# An antibody Fv against a DUF2255 family protein

The target, a DUF2255 family protein from a Chloroflexota bacterium: MARETTLQRLRSSREVNITVKGRRSGRDISLPVWFVLDEGRSSLWLLPIRGSRSPWFRNLEADPQVRLEVGGESLSARASVQRDPAVVQDIVERFKARYTAREFERYYSGVDVAIEVPLSHGG

The starting binder, an antibody Fv: VH: EVQLVESGGGLVQPGGSLRLSCAASGFNLEYYEIHWVRQAPGKGLEWVAYIFPQAGKTSYADSVKGRFTISADTSKNTAYLQMNSLRAEDTAVYYCARAPGKGGAEGGFALGYWGQGTLVTVSS VL: DIQMTQSPSSLSASVGDRVTITCRASQSIGNYLAWYQQKPGKAPKLLIYSASSLYSGVPSRFSGSRSGTDFTLTISSLQPEDFATYYCQQSSSSDTYTFGQGTKVEIK

The two are predicted to dock like this:
């Protein structure tokens, strides 16, 4: 379950730090990423920078446990992978709306998956 | 604290080669654009090249294309500028700088962090 | 290639003066323009990004504005530490980054 402080920090931040387990090493791999909040679903969306070829996505595929950190707040969740092209296209358009098409296209290529990270406890 | 430290500058003859290093600390270089910008004595700033290691992207100014190669060793958190076929007009202080990479919260594509520079002198 | 033309090349001013520096792009660059300050022997420092956004830690006497392809850096009340050379830079092309030639602000 995401704390209200964590949600406030996500709303005011352009990036979140994620940590995934390295699939070969077992070590934590941490990096800053862009995200889009989906408050209606109590989740956030991630897009791997090179789609399913991105190293951190391949790590997440092997172990979907992800930790999010923003402004001193932390949350762990089990991510889900979305491969439906219609869903992926929708999330890409949300990223372009938040980060502009130019900034998105500067960094992203071959985006064929989207990652949903729940921000609320299932219970 | 974010820091960039250039090294490898020096005196070199025309036609020679030199490799500059940009050692990064306080952040993982893989996830940010690293730029080289040079300034000839008494002159203005001239952008040279950038690398964005996570995306495998590089770009070069026309004045250095074919002669300079930017690279990164993410295991050493260091970027490099290999300079070949050096000319007198390449004489400058070379700065490395970081732009926001993917997820830059401020600064857009602007260069928010700079090293102190390393001098390259190309002279007979 | 996008050319950035700064004016003036230099100016003399006194502490307390309002200083205006202009940069013109040879084609539309949207808001992808930054302003930098550089003192002799030092690396440049970012002042303004995205044409008008103040970078963290930069005093509020600095401001930037855009009208079409004309961009302006304004220092509302010049301080002793503001005597420096100022550069604009465009970042609208993913292939190149172009600096203006600089404007030196000197003590009158």
């Amino acid at each position: 379950m995401a704390r209200e402080t964590t949600l406030q920090r996500l709303r005011s931040s352009r990036e979140v730090n994620i940590t995934v387990k390295g699939r070969r090493s077992g070590r934590d791999i941490s990096l800053p990423v862009w995200f889009v909040l989906d408050e209606g679903r109590s989740s956030l969306w991630l897009l791997p920078i090179r789609g399913s070829r991105s190293p951190w996505f391949r790590n997440l595929e092997a172990d979907p446990q992800v930790r999010l950190e923003v402004g001193g707040e932390s949350l762990s969740a089990r991510a889900s992978v979305q491969r439906d092209p219609a869903v992926v296209q929708d999330i890409v358009e949300r990223f372009k709306a938040r980060y502009t098409a130019r900034e998105f296209e500067r960094y992203y290529s071959g985006v064929d998956v989207a990652i949903e990270v729940p921000l609320s406890h299932g219970g | 604290e974010v820091q960039l430290v250039e090294s490898g500058g020096g005196l070199v003859q025309p036609g020679g080669s030199l490799r500059l290093s940009c050692a990064a600390s306080g952040f993982n270089l893989e996830y940010y654009e690293i730029h080289w910008v040079r300034q000839a004595p008494g002159k203005g700033l001239e952008w040279v090249a950038y690398i964005f290691p996570q995306a495998g992207k590089t770009s070069y100014a026309d004045s250095v294309k074919g002669r300079f190669t930017i690279s990164a060793d993410t295991s050493k958190n260091t970027a490099y500028l290999q300079m070949n076929s050096l000319r007198a007009e390449d004489t400058a202080v070379y700065y490395c700088a970081r732009a926001p990479g993917k997820g830059g919260a401020e600064g857009g594509f602007a260069l928010g962090y700079w090293g102190q520079g390393t001098l390259v002198t190309v002279s007979s | 290639d996008i050319q950035m033309t700064q004016s003036p090349s230099s100016l003399s001013a006194s502490v307390g003066d309002r200083v205006t520096i202009t940069c013109r792009a040879s084609q539309s660059i949207g808001n992808y323009l930054a302003w930098y300050q550089q003192k002799p022997g030092k690396a440049p420092k970012l002042l303004i990004y995205s044409a008008s956004s103040l970078y963290s830690g930069v005093p509020s006497r600095f401001s930037g504005s855009r009208s079409g392809t004309d961009f302006t850096l304004t220092i509302s009340s010049l301080q002793p530490e503001d005597f420096a050379t100022y550069y604009c830079q465009q970042s609208s092309s993913s292939d190149t980054y172009t600096f203006g030639q600089g404007t030196k602000v000197e003590i009158k």

The site combines a helical face (R102, E103, R106, Y107) with neighbouring strands and loops. Initially, the light chain meets target R102 and R106, while the heavy chain covers the helical face and reaches target L31, P32 and I49. Numbering is sequential along each chain.

All structures and outcomes here are computed, so real binding may differ. Each candidate is compared with the baseline, the best design up to that point.

## The helical face and its neighbours

May I ask whether light-chain S92R/Y97L is bad news for binding? Yes, binding is predicted to weaken. In CDR-L3, the S92 backbone hydrogen-bonds to target R102, and Y97 to target R106. The candidate has no reliable pose, but leucine cannot replace tyrosine's bond, and an arginine beside target arginines may be repelled.

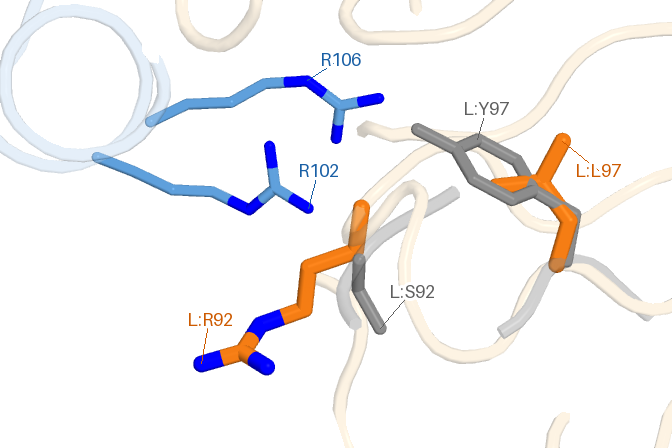
Light-chain S92R/Y97L near target R102 and R106, with old side chains gray, new ones orange and target residues blue. Only one of the repeated predictions is pictured each time, with dashes for its possible hydrogen bonds; the text goes by what most predictions agree on, which may be fewer bonds.

Is heavy-chain G104Q/F109A with light-chain S92N harmful or helpful? Harmful, the prediction suggests. In CDR-H3, G104 only grazes target W34, but F109 lies against the whole helical face. Alanine probably leaves that surface uncovered, though an uncertain pose and simultaneous swaps prevent assigning blame.

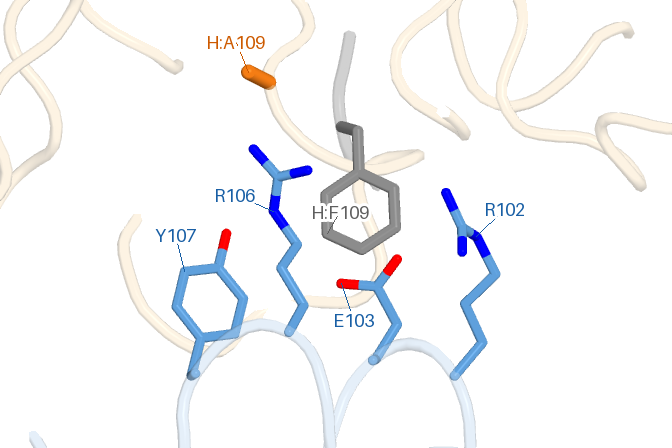
Heavy-chain F109A beside target R102, E103, R106 and Y107.

Is heavy-chain G103F/F109A with light-chain S92N something I'd regret ordering? Probably; modelled binding gets worse. Where G103 merely brushes the target, phenylalanine rests against V33, W34, I49 and Y107, and its backbone bonds to E15. However, heavy-chain A109 loses hold of the helical face and light-chain N92 loses the bond to target R102, which seems to outweigh the gains.

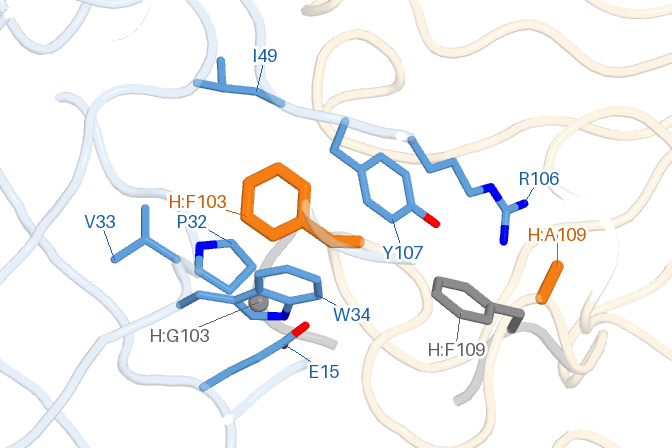
Heavy-chain G103F/F109A with target E15, P32, V33, W34, I49, R106 and Y107.

True or false: heavy-chain E33Q/F52V would cost some binding. True, and the predicted loss is large. E33 in CDR-H1 forms a salt bridge with target R106 and a hydrogen bond with Y107, while F52 in CDR-H2 covers target I49 and Y107. No dependable pose emerges; losing both the charge and the ring plausibly undermines this patch.

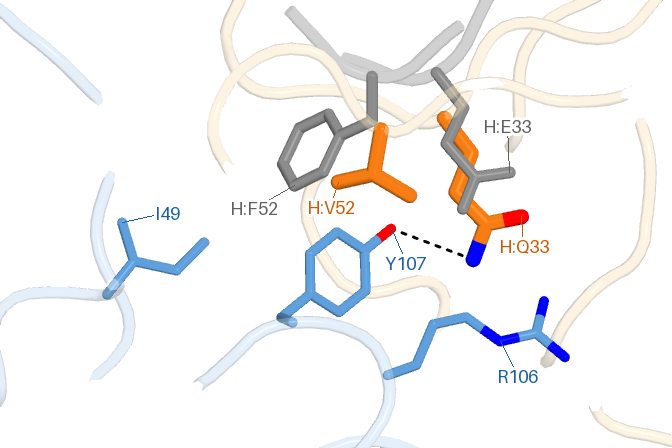
Heavy-chain E33Q/F52V beside target I49, R106 and Y107.

## CDR-H3 and the light-chain loops

Does heavy-chain Y50H/G103D make this a weaker binder? Yes, it is expected to be weaker. Y50 in CDR-H2 just skims target R106, and G103 skims target E15 and W34. The new pose is uncertain, although aspartate near E15 could bring charge repulsion.

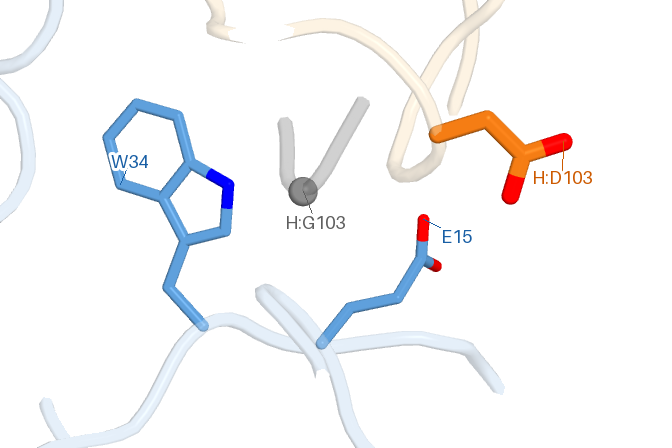
Heavy-chain G103D near target E15 and W34.

Is heavy-chain K102L with light-chain S92G bad news for binding? No, it is predicted to be very good news. The lysine makes only glancing contacts, whereas leucine settles against target E15 and W34 and bonds to E15 through its backbone. A nonpolar side chain probably suits the tryptophan surface. Light-chain G92 gives up the bond to target R102, but the light-chain S93 backbone makes one, and the heavy-chain G104 backbone bonds to target E103. Both swaps enter the baseline, their individual effects unresolved.

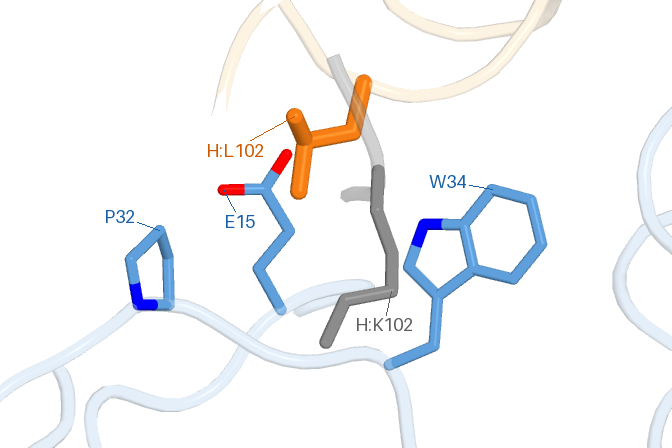
Heavy-chain K102L beside target E15, P32 and W34.

Is light-chain G92I/Y97L harmful or helpful? Harmful, according to the prediction. G92 brushes target R102 and Y97 bonds to and rests on R106; neither replacement keeps steady contact. Light-chain D95 gains a salt bridge with target R106, but heavy-chain E33 loses its own, and heavy-chain Y50 slips off that arginine. The tyrosine may help organize this cluster.

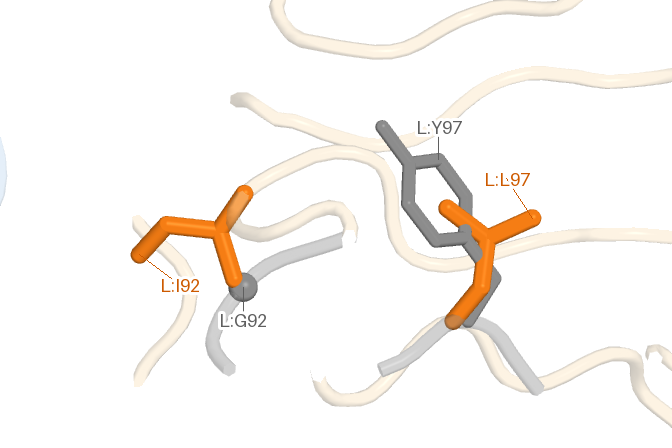
Light-chain G92I/Y97L, with no target residue near enough to draw.

Would I regret ordering heavy-chain G101P with light-chain Y32F? Probably; computed binding falls sharply. In CDR-L1, phenylalanine still lies against target R102 but lacks the hydroxyl to keep Y32's bond with E103. Heavy-chain P101 reaches target P32, where glycine only grazed E15, but heavy-chain Y31 loses P32. The backbone bonds from heavy-chain L102 and G104 also vanish, suggesting that proline distorts CDR-H3.

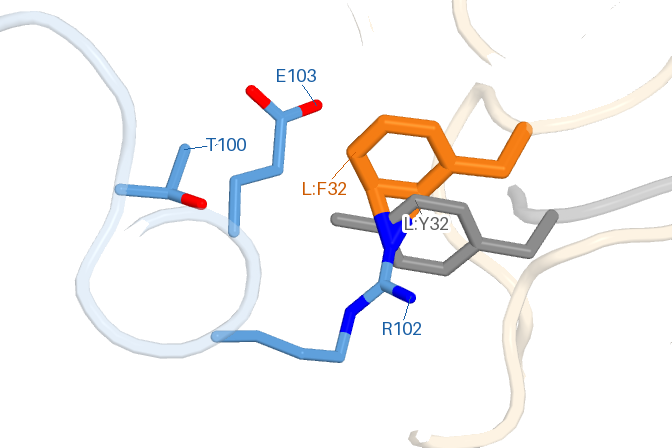
Light-chain Y32F beside target T100, R102 and E103.

True or false: heavy-chain G101F/L102F would cost some binding. True, a loss is predicted. F101 finds no stable contact, and F102 lies on target P32 and W34 without leucine's hold on E15. The heavy-chain G104 bond to target E103 goes too. The rings may be too bulky for this loop's arrangement.

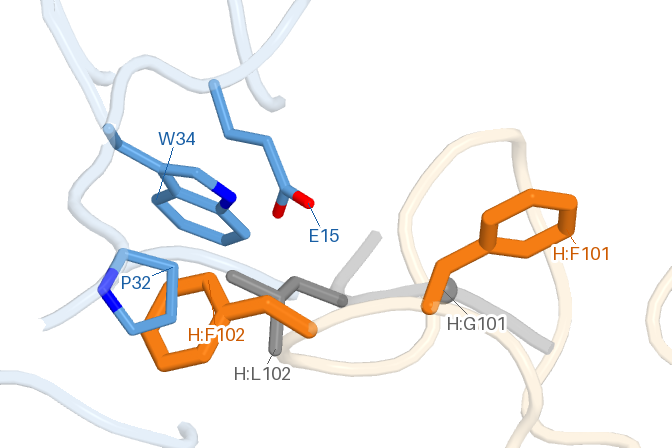
Heavy-chain G101F/L102F near target E15, P32 and W34.

## Across the heavy- and light-chain contacts

Does heavy-chain F52V with light-chain S93D make this a weaker binder? Yes, weaker as modelled. Valine keeps contact with target Y107 but no longer reaches I49. Aspartate might seem a natural partner for target R102, yet it forms no salt bridge and the backbone bond made by S93 is lost. Either swap could be responsible.

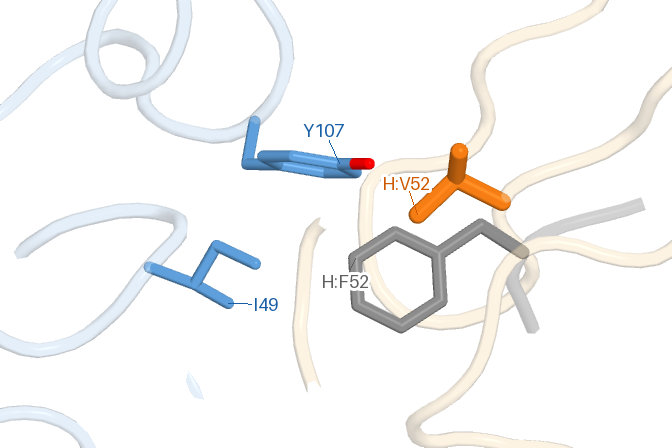
Heavy-chain F52V beside target I49 and Y107.

Is heavy-chain E106D with light-chain Y32W bad news for binding? Yes, very bad news in the prediction. E106 forms a salt bridge with target R14, despite lying near the like-charged E15; the shorter aspartate holds no contact. Tryptophan covers target R102 and E103 but drops the E103 hydrogen bond. Backbone bonds from light-chain S93 and S94 to target R102 and R106 also disappear, perhaps because the larger ring displaces CDR-L3.

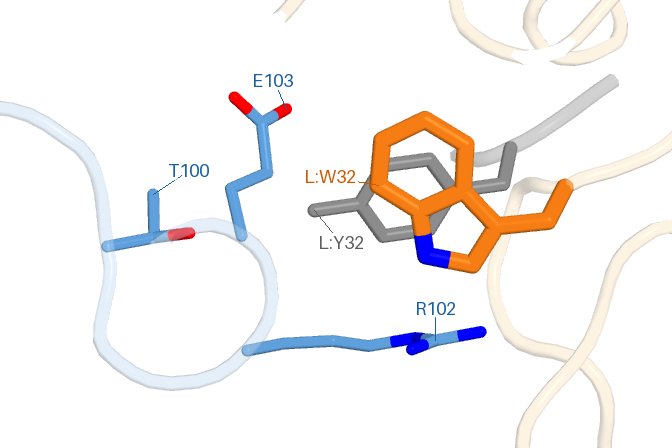
Light-chain Y32W beside target T100, R102 and E103.

Is heavy-chain F52I/G56L with light-chain S93G harmful or helpful? Helpful, by prediction. L56 extends CDR-H2 onto target R50, where glycine had no lasting contact, and heavy-chain Q54 gains a backbone-mediated bond to R50. Light-chain G93 preserves the backbone bond to target R102. Like valine, heavy-chain I52 keeps target Y107 and loses I49, so that contact seems dispensable here. Light-chain S94 loses its bond to target R106, and heavy-chain E33 its packing against Y107, but the new foothold plausibly compensates. All three swaps join the baseline.

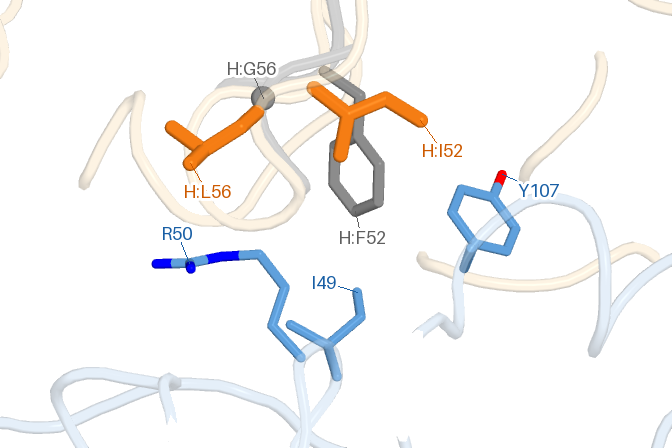
Heavy-chain F52I/G56L beside target I49, R50 and Y107.

Is heavy-chain E106T/F109M something I'd regret ordering? No, it is expected to improve binding. In this baseline, E106 touches target R14 and sits close to the like-charged E15. Threonine keeps the R14 contact and hydrogen-bonds to E15, probably relieving repulsion. Methionine loses phenylalanine's contact with target Y107 but, unlike alanine, still covers E103 and R106. The pair is carried into the baseline.

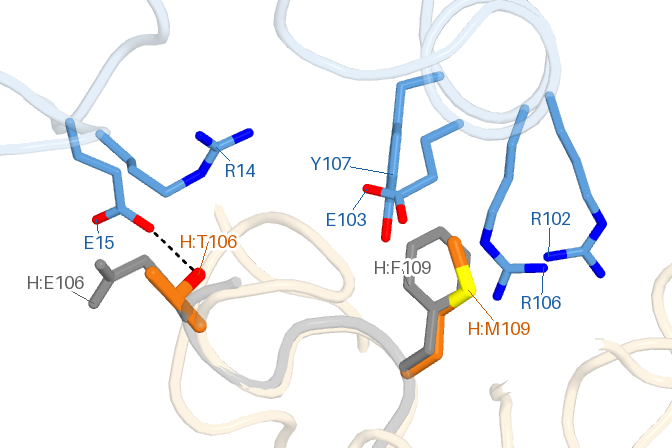
Heavy-chain E106T/F109M with target R14, E15, R102, E103, R106 and Y107.

True or false: heavy-chain G103D/G104K would cost some binding. True, binding is predicted to drop. Replacing a glycine that lightly touches target W34 and E103, aspartate brings negative charge close to E15. Lysine barely reaches target E103 and loses G104's backbone bond to it. Heavy-chain L102 also loses its bond to target E15, and heavy-chain Y32 leaves target P32. Repulsion and reduced backbone freedom may both contribute.

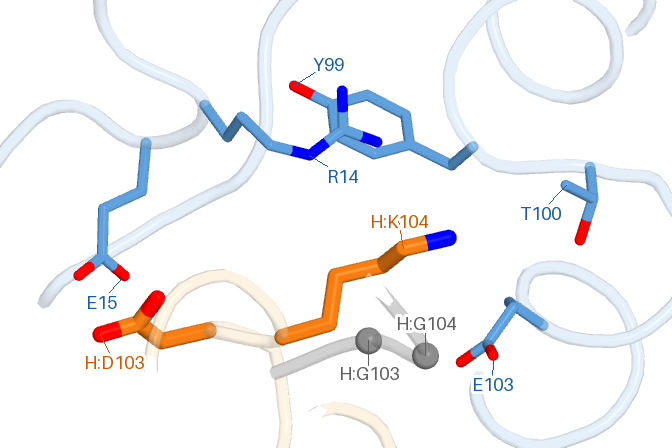
Heavy-chain G103D/G104K with target R14, E15, Y99, T100 and E103.

## The whole interface

The best design carries heavy-chain F52I/G56L/K102L/E106T/F109M and light-chain S92G/S93G. It has a confidently modelled interface and is predicted to bind far better than the start.

Its sequence: VH: EVQLVESGGGLVQPGGSLRLSCAASGFNLEYYEIHWVRQAPGKGLEWVAYIIPQALKTSYADSVKGRFTISADTSKNTAYLQMNSLRAEDTAVYYCARAPGLGGATGGMALGYWGQGTLVTVSS VL: DIQMTQSPSSLSASVGDRVTITCRASQSIGNYLAWYQQKPGKAPKLLIYSASSLYSGVPSRFSGSRSGTDFTLTISSLQPEDFATYYCQQSGGSDTYTFGQGTKVEIK

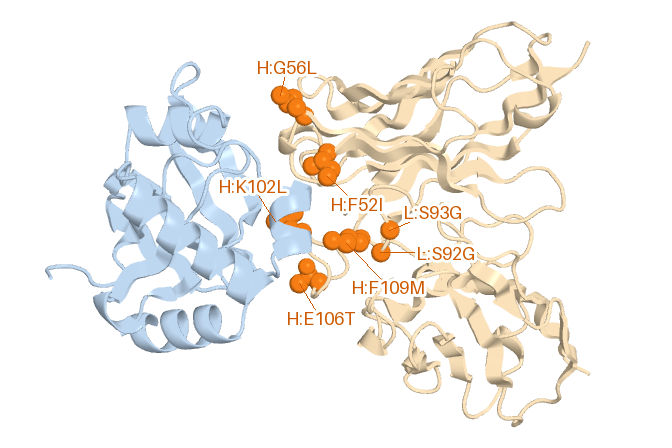
The final complex, with the target pale blue, the binder pale orange and side chains that differ from the start as orange spheres.

On the helical face, the predictions favor surrounding target R106 with acids (heavy-chain E33, light-chain D95) and tyrosines (heavy-chain Y50, light-chain Y97). Target R102 takes backbone bonds from light-chain 91–93, with glycine suiting 92 and 93. Target E103 pairs with light-chain Y32 and the heavy-chain G104 backbone. Heavy-chain 109 appears to need a sizeable hydrophobic side chain, while isoleucine at heavy-chain 52 is enough to cover target Y107.

Beside that face, they favor leucine at heavy-chain 102 against target W34, leucine at heavy-chain 56 against target R50, and a neutral hydrogen-bonding threonine at heavy-chain 106 beside target E15.

Because every swap came with others, the cautions are inferences. The predictions argue against acids near target E15, replacing the glycines at heavy-chain 101, 103 and 104, enlarging light-chain 92, and removing the charge of heavy-chain E33 or the hydroxyls of light-chain Y32 and Y97.